Interviewer: Our starting design is an antibody Fv against a GFA family protein from Enterobacteriaceae, with residues numbered sequentially along each chain.

The target is: MDIKLSGGCLCGLIRFTAINPVSTHSCSCDKCQKHSGCQTAVWLEFHSADVEWTGEGGIPSLYRSSETSSRAFCPRCGSSMGAIDDAPVTALLSGAFDHNECLIFSPQSHSFQDMKPDWWRKIMPDTAS

The starting Fv is: VH: QVQLVQSGAEVKKPGSSVKVSCKASGYTFTDFAIHWVRQAPGQGLEWMGWIQIYNGDTQYNEKFKGRVTITADKSTSTAYMELSSLRSEDTAVYYCARYGAKQNYWGQGTTVTVSS VL: DIQMTQSPSSLSASVGDRVTITCKASQNVYQYLAWYQQKPGKAPKSLISSAKNLASGVPSRFSGSGSGTDFTLTISSLQPEDFATYFCQQYWDITRTFGQGTKVEIK

How does it sit?

Designer: Every structure here is modelled, and every statement about binding is a prediction from the modelled interface, not a measurement. The heavy chain meets target strand residues K4, S6 and R15, along with nearby loops. The light chain lies against target L13, G57, P75 and R76. Both chains reach target E56, which forms a salt bridge with light-chain R96.

Interviewer: Take light-chain Y91K, in CDR-L3. What does it do?

Designer: Y91 packs against target E56, and its backbone hydrogen-bonds to target R76. With lysine, predicted binding is much weaker, and no reliable bound arrangement emerges. A positive charge beside E56 looks attractive, but a slender lysine may be a poor substitute for the flat ring.

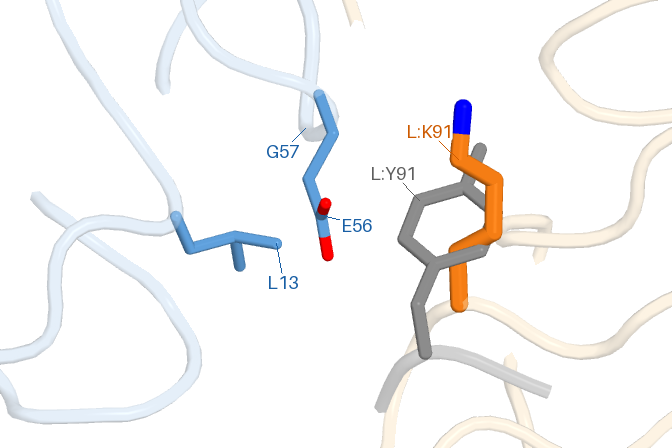
Light-chain Y91K is shown near target L13, E56 and G57, with the old side chain gray, the new one orange and target residues blue. Only one of the repeated predictions is pictured each time, with dashes for its possible hydrogen bonds; a bond that most other predictions lack is treated as absent in the text.

Interviewer: What about heavy-chain F32I, in CDR-H1?

Designer: F32 rests on target T54. Predicted binding is about the same after the replacement. Isoleucine only grazes T54, and contacts shift elsewhere: heavy-chain D31 loses its salt bridge to target K4, for example, while heavy-chain Q52 gains a hydrogen bond to the backbone of target L10. Gains and losses may cancel. We keep the parent sequence.

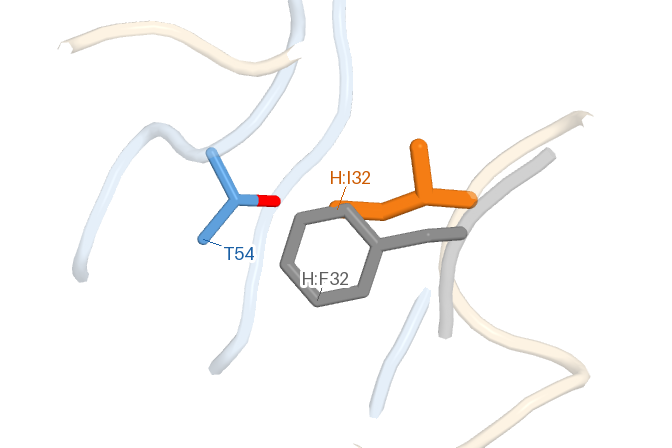
Heavy-chain F32I is shown beside target T54.

Interviewer: And light-chain Y32D, in CDR-L1?

Designer: That tyrosine lies across target L13, G57 and P75. The replacement makes predicted binding far weaker, with no convincing placement of the antibody. The patch is largely nonpolar, so a short, charged aspartate probably covers it poorly and pays a price for shedding water.

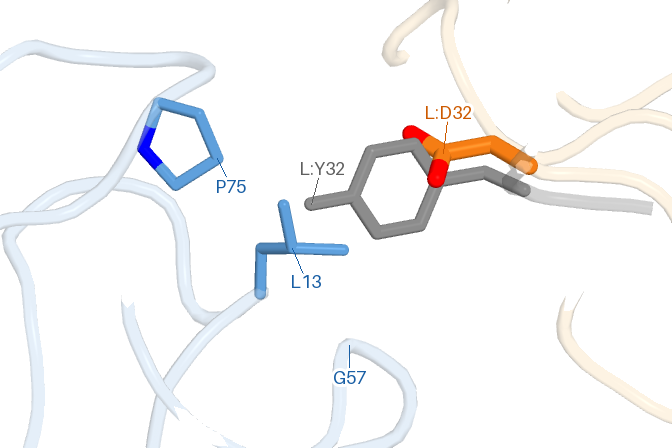
Light-chain Y32D is overlaid on the parent's pose, near target L13, G57 and P75.

Interviewer: How does light-chain W92D fare?

Designer: W92, in CDR-L3, packs against target P75 and R76, and its backbone hydrogen-bonds to R76. Predicted binding is much weaker, and the model settles on no trustworthy complex. Aspartate could in principle pair with the arginine, but the broad ring against proline and the arginine's side chain seems to matter more.

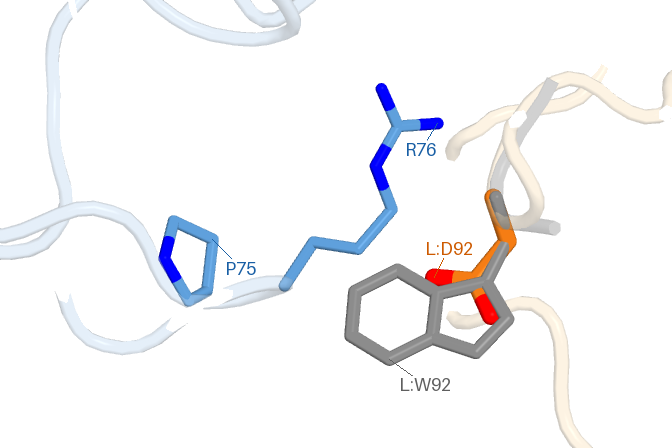
Light-chain W92D is shown with target P75 and R76.

Interviewer: What happens with heavy-chain D31E, in CDR-H1?

Designer: D31 forms a salt bridge with target K4 and hydrogen bonds with S6 and, through backbone, R15. It also sits near the like charge of target D98. Glutamate gives stronger predicted binding, so this becomes the parent sequence. E31 keeps the K4 and R15 links, packs against S6 and T17, and avoids the close approach to D98, although light-chain Y32 slips off target P75. The extra methylene probably lets the acid reach the lysine with less repulsion.

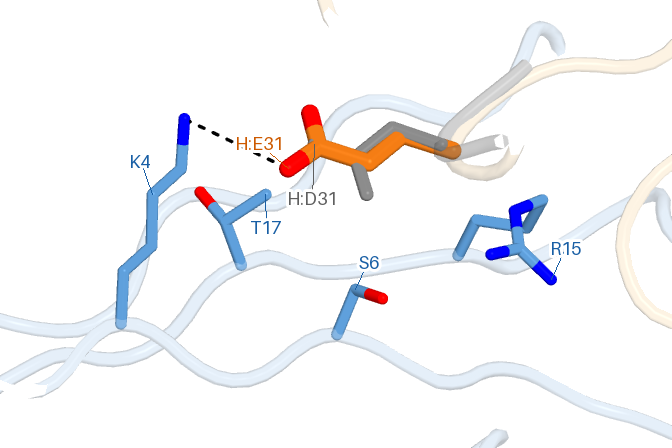
Heavy-chain D31E is shown among target K4, S6, R15 and T17.

Interviewer: What do you expect from heavy-chain T28P/H35Y?

Designer: Both are CDR-H1 positions with little contact: T28 brushes target K4, and H35 brushes target E56. Together the replacements make predicted binding weaker. Proline remains marginal, Y35 hydrogen-bonds to E56, and heavy-chain K102 gains a salt bridge with target E52. However, heavy-chain E31 leaves target T17, and light-chain W92 loses its backbone bond to target R76. The new bonds may come at the expense of overall fit, but neither replacement can be blamed individually.

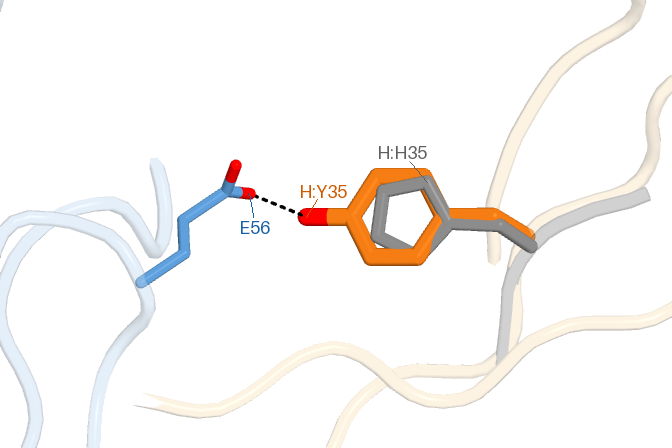
Heavy-chain H35Y is shown next to target E56.

Interviewer: And heavy-chain Y99F, which removes just a hydroxyl?

Designer: Y99, in CDR-H3, packs against target E56. Predicted binding comes out stronger, and F99 joins E31 in the parent sequence. The ring still lies on E56, heavy-chain K102 forms a salt bridge with target E52, and light-chain R96 no longer crowds the like charge of target R76. The hydroxyl appears dispensable, and removing it may let the neighbours settle better.

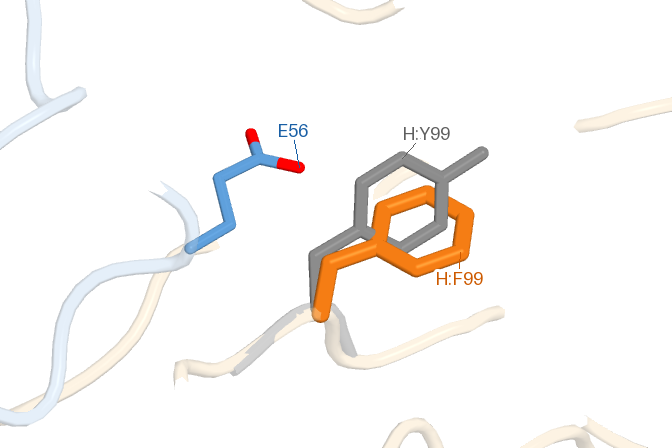
Heavy-chain Y99F is shown against target E56.

Interviewer: Moving to CDR-H2, what does heavy-chain Y54I do?

Designer: In the current parent, Y54 packs against target D98. Isoleucine leaves predicted binding weaker. It still touches D98 and also reaches target H99, so the contacts alone don't explain the decline. A flat aromatic face may suit this surface better than a branched side chain.

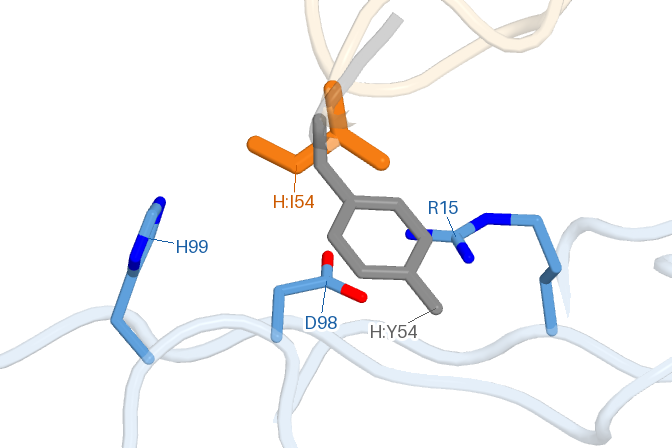
Heavy-chain Y54I is shown with target R15, D98 and H99.

Interviewer: How about light-chain D93S, in CDR-L3?

Designer: D93 makes a backbone hydrogen bond with target R76. Predicted binding is essentially unchanged, and the parent sequence stays. Serine preserves that bond, which suggests the negative charge is not essential in this setting.

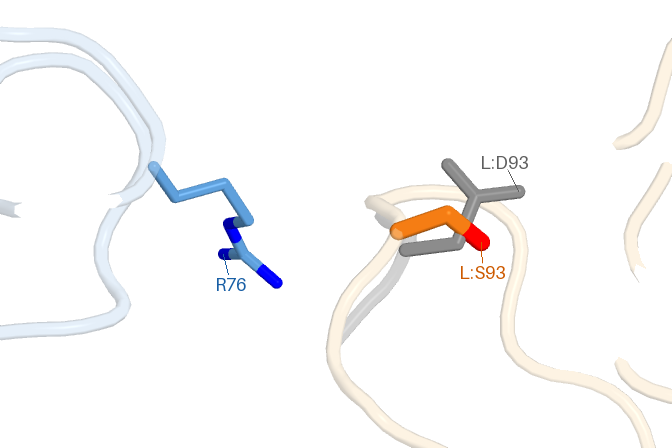
Light-chain D93S is shown beside target R76.

Interviewer: What comes of heavy-chain Y54W/light-chain Y91R?

Designer: Heavy-chain Y54 rests on target D98, while light-chain Y91 packs against target E56 and has a backbone bond to R76. Predicted binding is stronger for the pair, and both enter the parent sequence. W54 spans target R15 and D98. R91 retains the tyrosine's contacts and adds a salt bridge to E56. Elsewhere, heavy-chain Q52 bonds to the backbone of target C11 as heavy-chain W50 leaves that residue, and light-chain R96 is again close to R76.

Interviewer: Why would arginine fit where lysine doesn't?

Designer: Its flat guanidinium group may supply ring-like packing as well as charge. But the parent differs from the one that receives lysine, and W54 arrives simultaneously, so we can't apportion the credit.

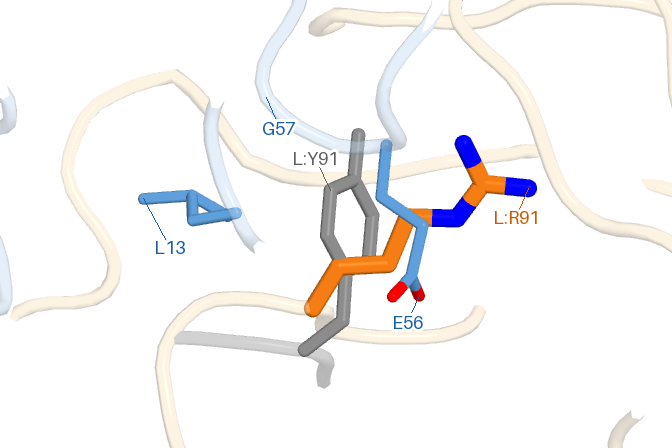
Light-chain Y91R is shown near target L13, E56 and G57.

Interviewer: On that parent, what does light-chain D93V do?

Designer: D93 still has its backbone bond to target R76. Valine makes predicted binding much weaker, and no dependable complex appears. A backbone contact needn't depend on the side chain, but a branched, nonpolar residue might alter the loop that presents it.

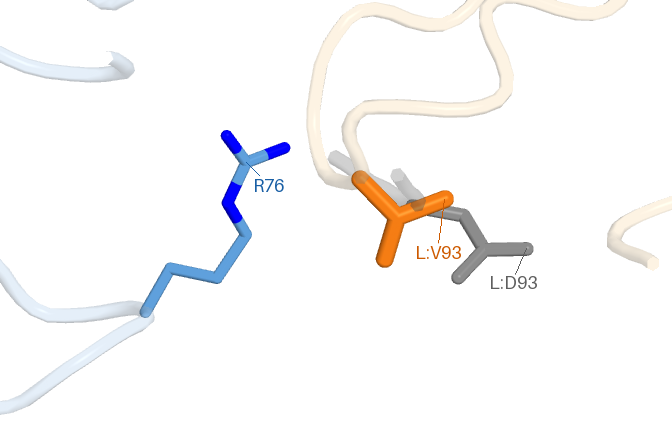
Light-chain D93V is overlaid on the parent's pose, beside target R76.

Interviewer: And light-chain D93Y?

Designer: This replaces the same R76-bonded aspartate with a large ring. Predicted binding is again far weaker, without a credible docking arrangement. Tyrosine has a hydroxyl, as serine does, but holds it too far out to play the same local role, which may matter here.

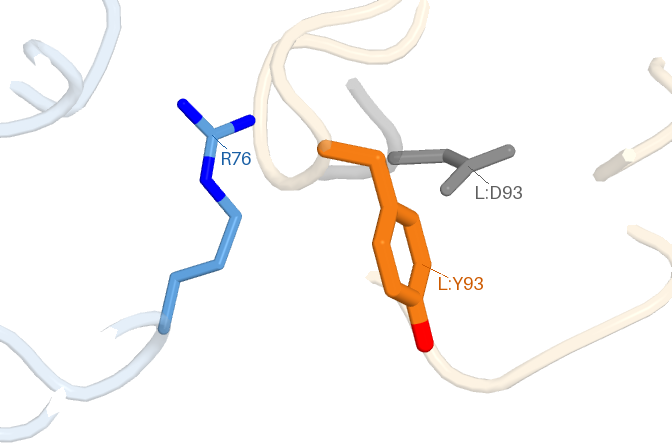
Light-chain D93Y is superimposed on the parent's pose, with target R76.

Interviewer: What about heavy-chain G100Y, in CDR-H3?

Designer: G100 lightly touches target T54, G55 and E56. With tyrosine, predicted binding is much weaker and the antibody's position becomes uncertain. Light contact need not mean spare room. The neighbouring heavy-chain A101 bonds backbone to backbone with target T54 and G55, and glycine probably permits that close approach.

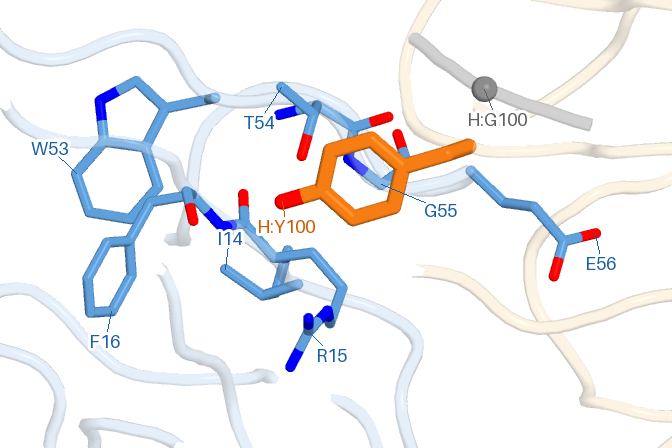
Heavy-chain G100Y is laid onto the parent's pose, among target I14, R15, F16, W53, T54, G55 and E56.

Interviewer: How does light-chain D93A compare?

Designer: Here the aspartate with the backbone bond to target R76 is trimmed to a methyl group. Far weaker binding is predicted, with no reliable pose. Bulk alone therefore can't explain this position. Aspartate and serine both offer a short polar side chain that might steady the loop, although serine's result comes from an earlier parent.

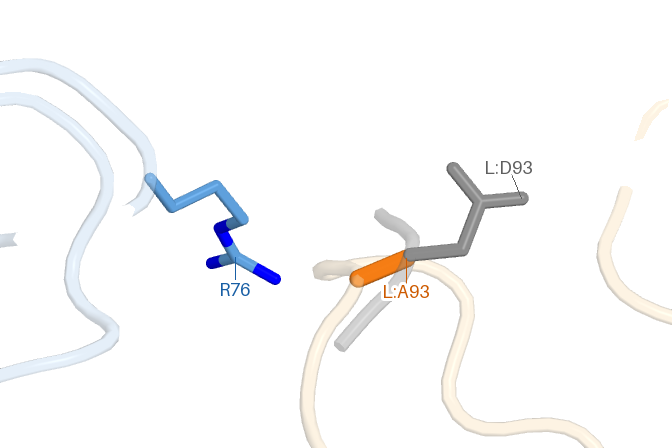
Light-chain D93A is placed on the parent's pose, next to target R76.

Interviewer: And heavy-chain F99N/light-chain W92D?

Designer: F99 packs against target E56, while W92 covers target P75 and R76 and has a backbone bond to R76. Predicted binding is much weaker, and the model cannot place the antibody with confidence. Both aromatic faces give way to small polar groups. Since W92D alone is so damaging in the starting design, this says little about asparagine at heavy-chain position 99.

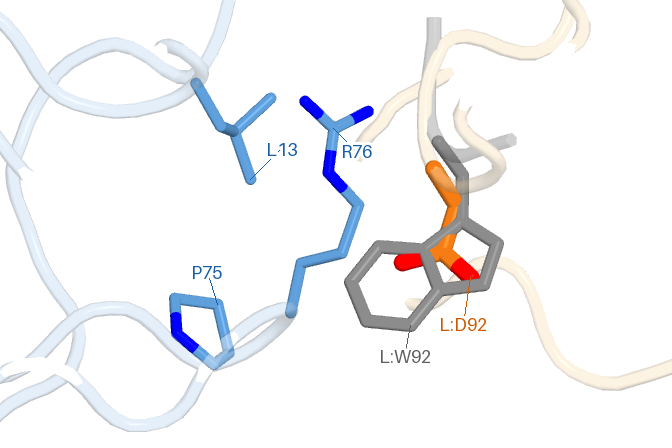
Light-chain W92D is shown with target L13, P75 and R76.

Interviewer: What happens with light-chain D93Y/R96N?

Designer: D93 has its backbone bond to target R76. R96, also in CDR-L3, forms a salt bridge with target E56 but lies near the positive R76. The combination gives far weaker predicted binding. Y93 only skims R76, and N96 hardly reaches E56. Light-chain R91 also loses its E56 salt bridge, and light-chain Y32 leaves target P75. New hydrogen bonds from heavy-chain H35 to E56 and from heavy-chain Q52 to the backbone of target L10 and G12 apparently don't compensate. D93Y is already harmful alone, so the cost of R96N is unclear.

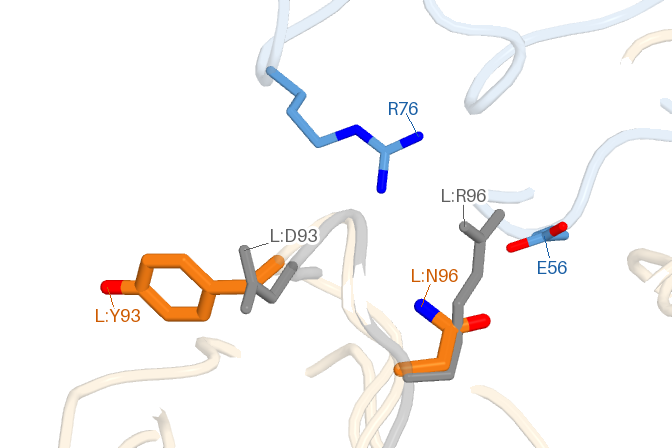
Light-chain D93Y/R96N is shown with target E56 and R76.

Interviewer: Which design comes out best overall?

Designer: The one carrying heavy-chain D31E/Y54W/Y99F and light-chain Y91R. Its predicted binding is much stronger than the starting design's, and its interface is modelled with confidence.

Its sequence is: VH: QVQLVQSGAEVKKPGSSVKVSCKASGYTFTEFAIHWVRQAPGQGLEWMGWIQIWNGDTQYNEKFKGRVTITADKSTSTAYMELSSLRSEDTAVYYCARFGAKQNYWGQGTTVTVSS VL: DIQMTQSPSSLSASVGDRVTITCKASQNVYQYLAWYQQKPGKAPKSLISSAKNLASGVPSRFSGSGSGTDFTLTISSLQPEDFATYFCQQRWDITRTFGQGTKVEIK

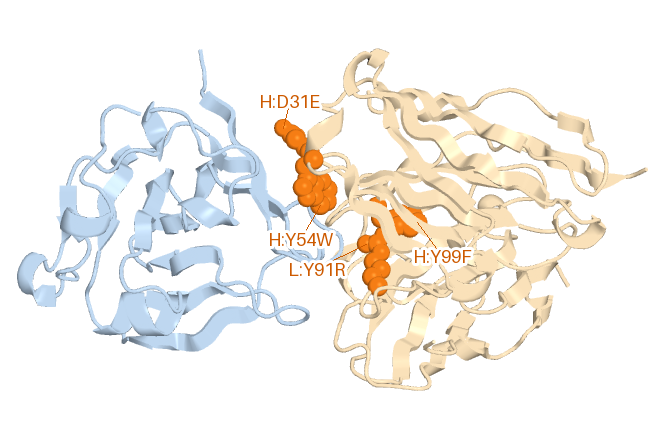
The whole final complex is shown with the target pale blue, the binder pale orange and side chains that differ from the start as orange spheres.

Interviewer: So what does this target want from a binder?

Designer: The predictions favor surrounding target E56 with packing and positive charge: phenylalanine at heavy-chain 99 and arginines at light-chain 91 and 96. They favor glutamate at heavy-chain 31 to reach target K4, and an aromatic ring at heavy-chain 54 over target R15 and D98. Bear in mind that the support for heavy-chain W54 and light-chain R91 is joint.

They also favor keeping light-chain Y32 and W92 over the patch formed by target L13, G57, P75 and R76, glycine at heavy-chain 100 beside the backbone pairing with target T54 and G55, and a short polar residue at light-chain 93. They argue against acids in place of those light-chain rings, lysine at light-chain 91, isoleucine at heavy-chain 54, bulk at heavy-chain 100, and nonpolar or aromatic residues at light-chain 93.